Researcher: The surface in question is a short stretch of helix and its neighbouring loops on a bacterial RNA-binding protein, covered by a nanobody.

The target sequence is MSTTTRNVTLSKQPVELYKILKFEGLCSSGGAAKAAVDGGLVKVNGVVETQKRKQINAGDTVTFANETLLLKLLE

The starting nanobody is QVQLQESGGGLVQAGGSLRLSCAASGRTVSDMIIGWFRQAPGKEREFVAAIFLPVGVTYDADSVKGRFAISRDNAKNTVYLQMNSLKPEDTAVYYCAAVRRLGGEFTESSFDYWGQGTQVTVSS

In silico complex, binder last:
């Protein structure tokens, strides 16, 4: 199992988990992003997260689809 | 409420290929995680590959990466396992499995629905 890590810059925080998946192109729609979270396929800070609207801040990591996003604040 | 039907198993020589099919039928199957496990004689069922139907993202066990590919048919709720470069060590009963909510890792206990299994035998 291989996972690539990339930085994602937030212009504001917090941001809902499912929106991060959509905005970063890991899911093509909000519905698909919500399904991924509901399905137990998304981890936040290394732990499975099922709350679609979990608030995500700079310093958090989000893992899905063999990618790990490291969230950073713009400033 | 979900039925899984495997097909495509058989006898093949080492280095050969097979394609397994898993047809899923029943309620709300389009939002499931569907995958394959295998069980060799005297061993536990082990994860092989899975696909998350709503997105199409795939997951592979390291032991089959680069040799096996899981895919789906957009219209038919059918999942395929293309098995290439087969080795005698791949000999097992292959099971299709499905779950709506994965509670952790890709393990036998994480999946709720199971097919009957199809034998794959790889001769040297």

Numbering runs sequentially along each chain, with no antibody scheme. What touches what?

Modeller: The binder's CDR2 lies against target Ala32, Ala35, Ala36, Leu41, Phe64 and Ala65, and CDR1 also meets Leu41. CDR3 hydrogen-bonds to the target backbone at Asp38 and Gly39 and forms a salt bridge with Lys43. All structures here, and all verdicts on whether binding rises, falls or holds, are computed rather than measured.

Researcher: Which way does binding move with I33V+G103R+S110N?

Modeller: Upward, by prediction, so this mutant becomes the baseline. In CDR1, the smaller Val33 still packs against target Leu41. In CDR3, Arg103 now grazes target Val48, while position 110 still makes no lasting contact. Binder Phe52 gains target Gly39 and binder Tyr59 gains Ala65, although binder Pro54 leaves Ala35. No single substitution can take the credit.

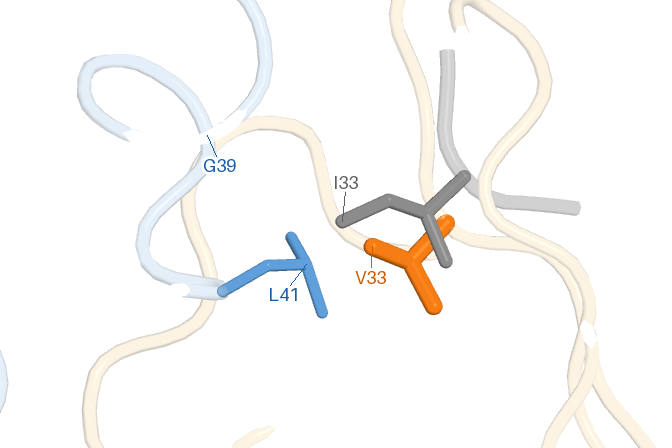
I33V beside target Gly39 and Leu41, with the old side chain gray, the new one orange and target residues blue. Dashes in these pictures mark polar contacts in a single prediction; the text goes by what most predictions agree on, which may be fewer bonds.

Researcher: Your call on V55I+E105D: keep, cut or indifferent?

Modeller: Keep; predicted binding improves greatly, and this is the new baseline. Ile55 in CDR2 rests on target Ala32 as valine did, and the shorter Asp105 in CDR3 preserves the salt bridge to target Lys43. Binder Leu102 gains target Gly40, while binder Val33 loosens from Leu41. A snugger fit is plausible, but these contacts hardly explain so large a gain.

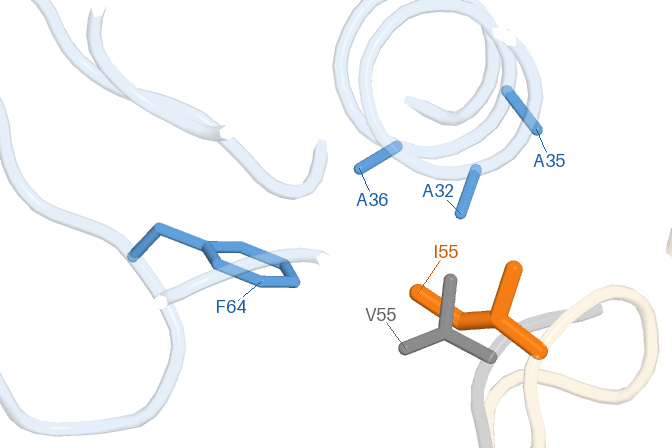
V55I with target Ala32, Ala35, Ala36 and Phe64.

Researcher: Is I55W+L102T a gain or a loss?

Modeller: A large predicted loss, with no reliable bound arrangement. Tryptophan may be too bulky against the target helix at Ala32. In CDR3, Leu102 bonds backbone to backbone with target Gly39 and packs on Gly40, and a short, branched threonine may support that poorly.

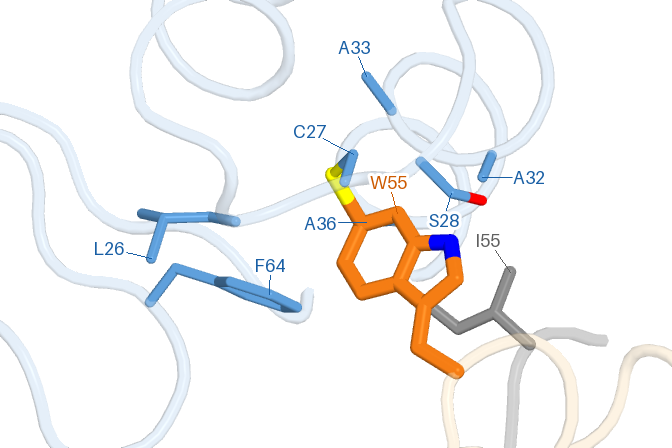
I55W among target residues including Cys27, Ala32, Ala36 and Phe64.

Researcher: Can I order I55D+L102H without losing binding?

Modeller: No, binding is expected to drop sharply, and the complex becomes uncertain. Aspartate puts a charge against the methyl group of target Ala32, and histidine puts a polar ring by Gly40. Either could be responsible.

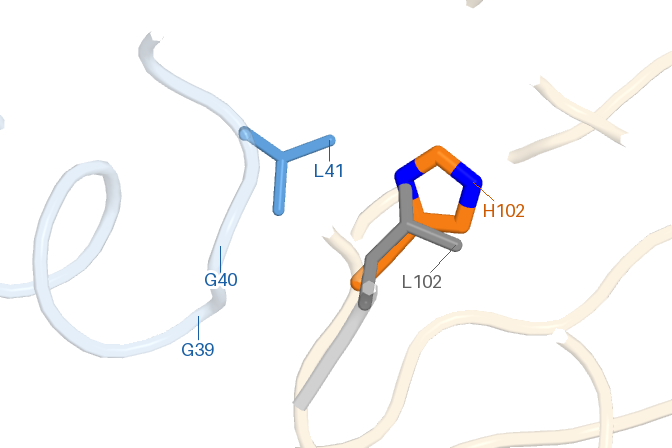
L102H overlaid on the baseline pose, near target Gly39, Gly40 and Leu41.

Researcher: Does L102Y+F106W reduce binding?

Modeller: Yes, heavily in the prediction, which cannot place the binder with confidence. Both CDR3 side chains grow, one at the target's Gly39–Gly40 turn and one where binder Phe106 touches target Met1. Crowding is a possible cause.

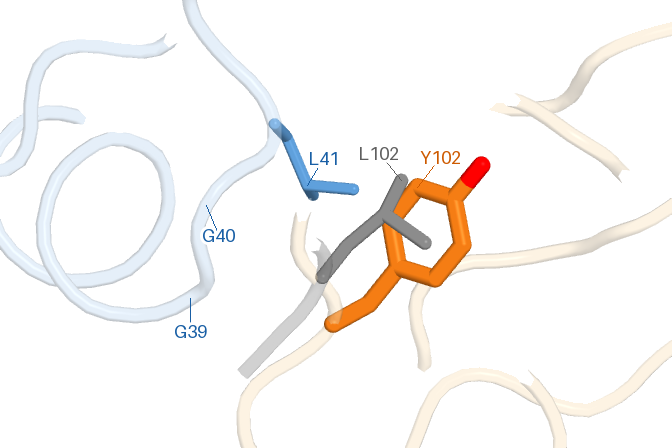
L102Y with target Gly39, Gly40 and Leu41.

Researcher: What direction does F52M+T58Q+R103Y take?

Modeller: Steeply downward, as modelled, without a dependable pose. Phe52 in CDR2 covers target Ala35, Ala36, Gly39 and Leu41, whereas binder Thr58 and Arg103 make little or no contact. I suspect flexible methionine cannot replace that flat ring, though this mutant does not isolate it.

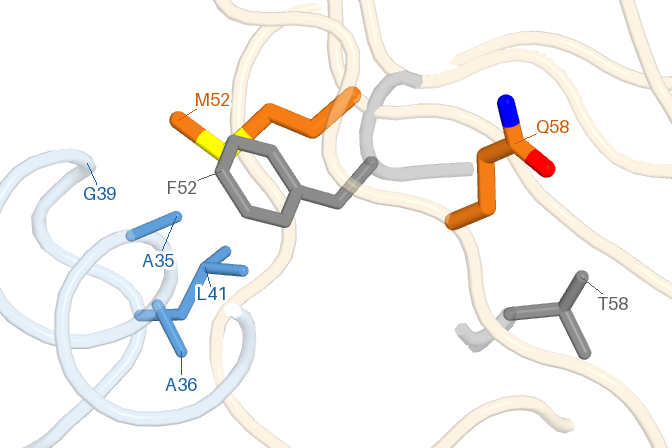
F52M and T58Q with target Ala35, Ala36, Gly39 and Leu41.

Researcher: Keep or cut G104L+F106W?

Modeller: Cut; computed binding is far worse and the docking is unresolved. Binder Gly104 only brushes target Val48, but glycine may permit a CDR3 bend that leucine resists. Trp106, replacing the contact with target Met1, is again present and again not alone.

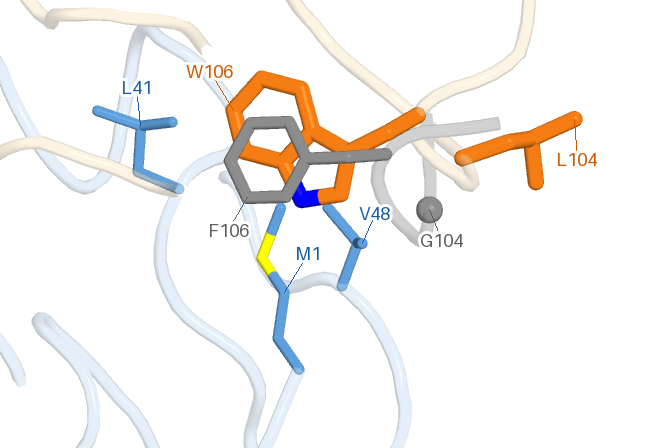
G104L and F106W with target Met1, Leu41 and Val48.

Researcher: Does V33T+R103V come out ahead or behind?

Modeller: Far behind in predicted binding, although a pose survives. Polar Thr33 still skims target Leu41 but loses valine's faint touch on Gly39, and Val103 skims Val48 as arginine did. Binder Ile55 gains target Phe64, while binder Leu102 loses Gly40. Such small shifts leave the size of the loss unexplained.

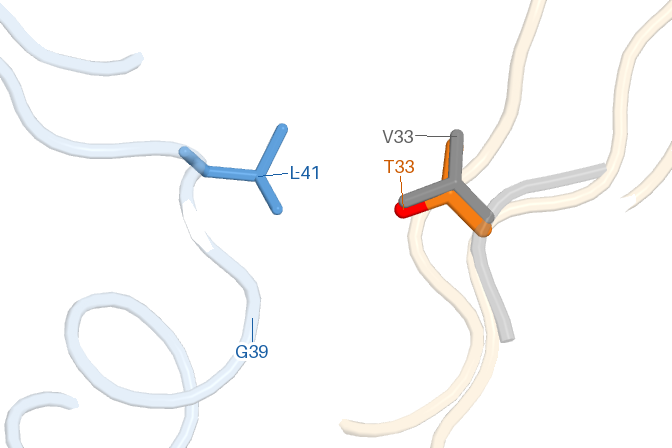
V33T beside target Gly39 and Leu41.

Researcher: Is Y59P+D105S safe to order?

Modeller: No, binding should fall a long way, and no convincing complex emerges. Tyr59 in CDR2 packs against target Met1, Leu41 and Ala65. Proline removes that ring and constrains the backbone, while serine lacks the charge that pairs with target Lys43.

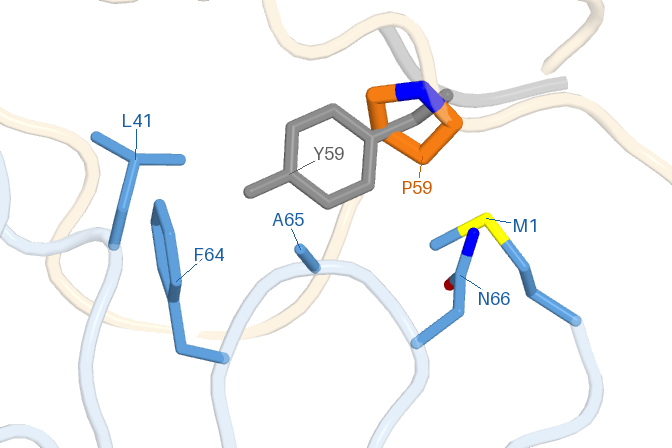
Y59P overlaid on the baseline pose, near target Met1, Leu41, Ala65 and Asn66.

Researcher: Does V33I+L102F weaken binding?

Modeller: Yes, the predicted drop is large, and the binder's placement is uncertain. Isoleucine at 33 sits against target Leu41 in the starting design, so suspicion falls on Phe102, a rigid ring at the target's glycine turn.

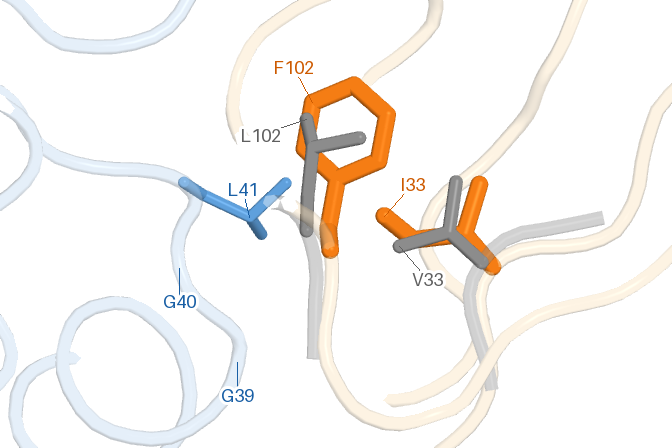
V33I and L102F with target Gly39, Gly40 and Leu41.

Researcher: Which way for D31K+V33L?

Modeller: Upward; predicted binding improves, and both CDR1 substitutions enter the baseline. Leu33 packs against target Leu41, which valine by now only grazes. Position 31 makes no stable contact either way. In CDR3, Arg100 gains a salt bridge to target Asp38, Arg101 reaches Thr50 and Leu102 reaches Leu41, while binder Tyr59 loses Leu41. Leucine's reach may help, as may the charge reversal, given the acidic Asp38.

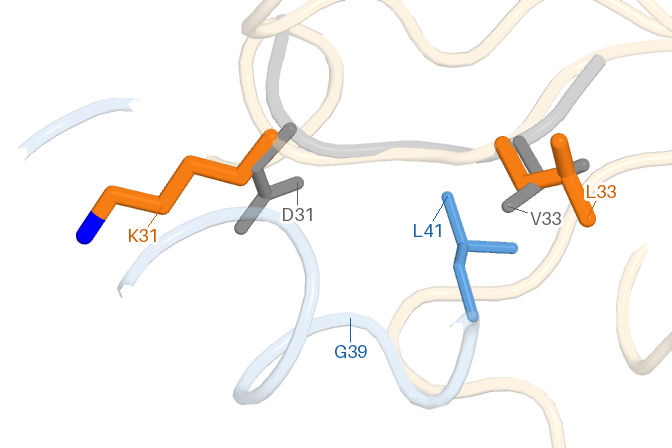
D31K and V33L with target Gly39 and Leu41.

Researcher: Your verdict on R100G+R101K+L102K?

Modeller: Cut; modelled binding worsens greatly. Gly100 loses the salt bridge to target Asp38. Lys101 keeps the hydrogen bond to that residue's backbone and the packing on Gly39 and Thr50, but gives up its own salt bridge and packing with Asp38. Lys102 retains leucine's contacts, so the lost charge pairing is the likelier cause.

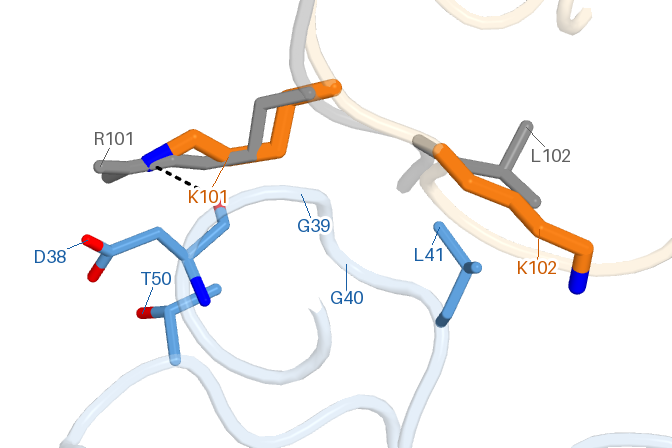
R101K and L102K with target Asp38, Gly39, Gly40, Leu41 and Thr50.

Researcher: Gain or loss for Y59R+R100L?

Modeller: A predicted loss, though a more moderate one. Arg59 keeps tyrosine's packing on target Met1 and Ala65, and adds hydrogen bonds to Asn66 and the Ala65 backbone. Leu100 gives up the bridge to target Asp38 and merely brushes Gly39. The new bonds apparently fail to compensate.

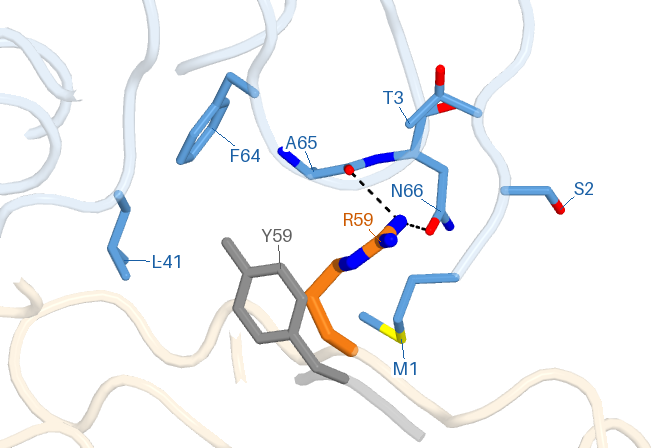
Y59R among target residues including Met1, Ala65 and Asn66.

Researcher: Could I order L33Y+I55Q+D105S and keep binding?

Modeller: No, expect a steep fall, with no trustworthy pose. Tyrosine adds bulk at target Leu41, glutamine brings a polar group to Ala32, and serine gives up the charge opposite Lys43. Their effects cannot be separated.

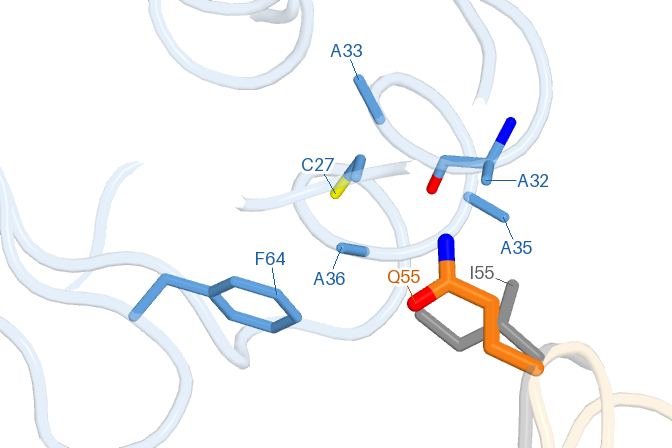
I55Q overlaid on the baseline pose, near target Ala32, Ala35, Ala36 and Phe64.

Researcher: Does F52L+R101K+L102V lower binding?

Modeller: Yes, by a wide computed margin, and the complex is ill-defined. Leucine offers less flat surface to target Ala35, Gly39 and Leu41. Lysine lacks arginine's broad charged tip for Asp38, and valine has less reach toward Gly40 and Leu41. All may contribute.

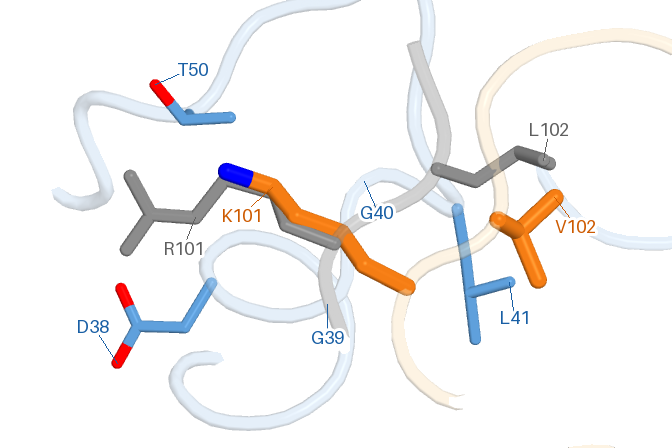
R101K and L102V with target Asp38, Gly39, Gly40, Leu41 and Thr50.

Researcher: Up or down with L33N+D105G?

Modeller: Far down, by prediction, with no settled binding mode. Asparagine is near leucine in size but polar, probably a poor partner for target Leu41. Glycine removes the side chain that pairs with target Lys43.

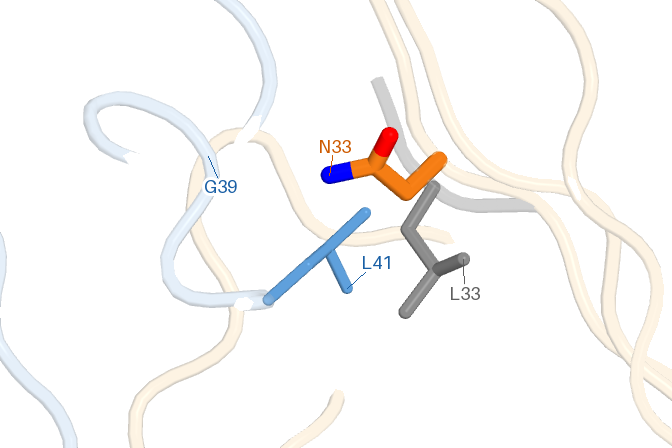
L33N overlaid on the baseline pose, near target Gly39 and Leu41.

Researcher: Keep or cut L33N+F52Y+I55R?

Modeller: Cut; expected binding is much weaker and the pose is doubtful. An amide, a hydroxyl and a charge all arrive where the binder meets target Leu41, Ala35 and Ala32. Burying them would likely mean shedding water with little in return.

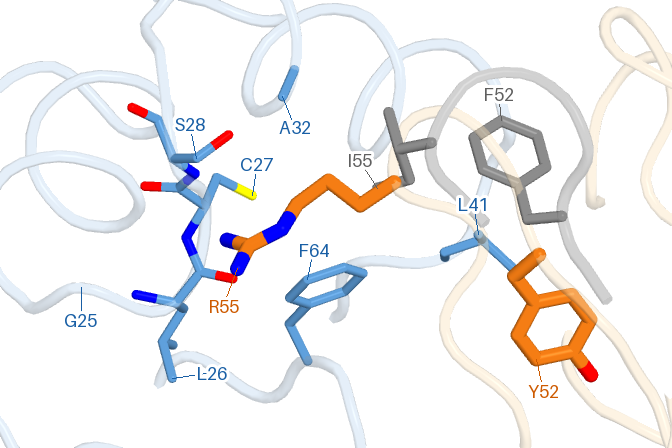
F52Y and I55R overlaid on the baseline pose, near target Ala32, Leu41 and Phe64.

Researcher: Is L33M+I55F a gain or a loss?

Modeller: A large modelled loss, again without a reliable placement. Both side chains stay nonpolar, suggesting that shape matters too. Methionine is more flexible against target Leu41, and phenylalanine may overfill the space at Ala32.

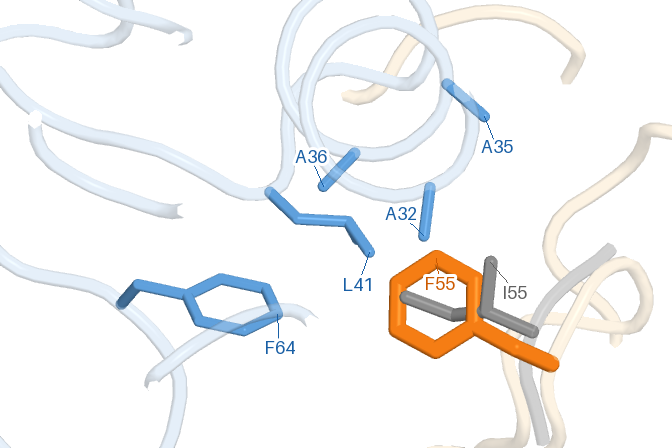
I55F with target Ala32, Ala35, Ala36, Leu41 and Phe64.

Researcher: Which design stands best overall?

Modeller: The one carrying D31K+I33L+V55I+G103R+E105D+S110N relative to the start. It is predicted to bind far better, with a confidently modelled interface.

Its sequence is QVQLQESGGGLVQAGGSLRLSCAASGRTVSKMLIGWFRQAPGKEREFVAAIFLPIGVTYDADSVKGRFAISRDNAKNTVYLQMNSLKPEDTAVYYCAAVRRLRGDFTESNFDYWGQGTQVTVSS

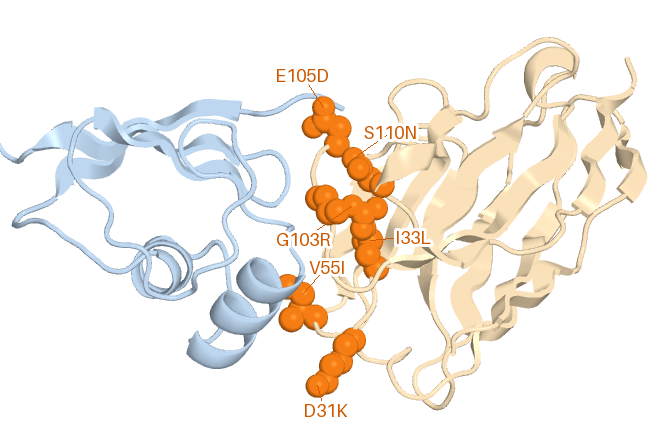
The final complex, with the target pale blue, the binder pale orange and side chains that differ from the start as orange spheres.

Researcher: So what does this target want from a binder?

Modeller: The predictions favor a closely fitted nonpolar patch: binder Leu33 on target Leu41, Phe52 across Ala35, Gly39 and Leu41, Ile55 on Ala32, and Val57 on Phe64. Binder Leu102 lies along target Gly40 and Leu41, its backbone bonded to Gly39. Binder Tyr59 and Phe106, with framework Phe47 and Asp62, gather around target Met1. They also favor matched charges, with arginines at binder 100 and 101 for target Asp38 and aspartate at 105 for Lys43.

They disfavor removing those charges, replacing Phe52, putting polar groups at 33 or 55, and putting rings or short branched side chains at 102. Large aromatics at 55 and tryptophan at 106 also fare poorly. Every mutant combines substitutions, so each of these preferences remains an inference.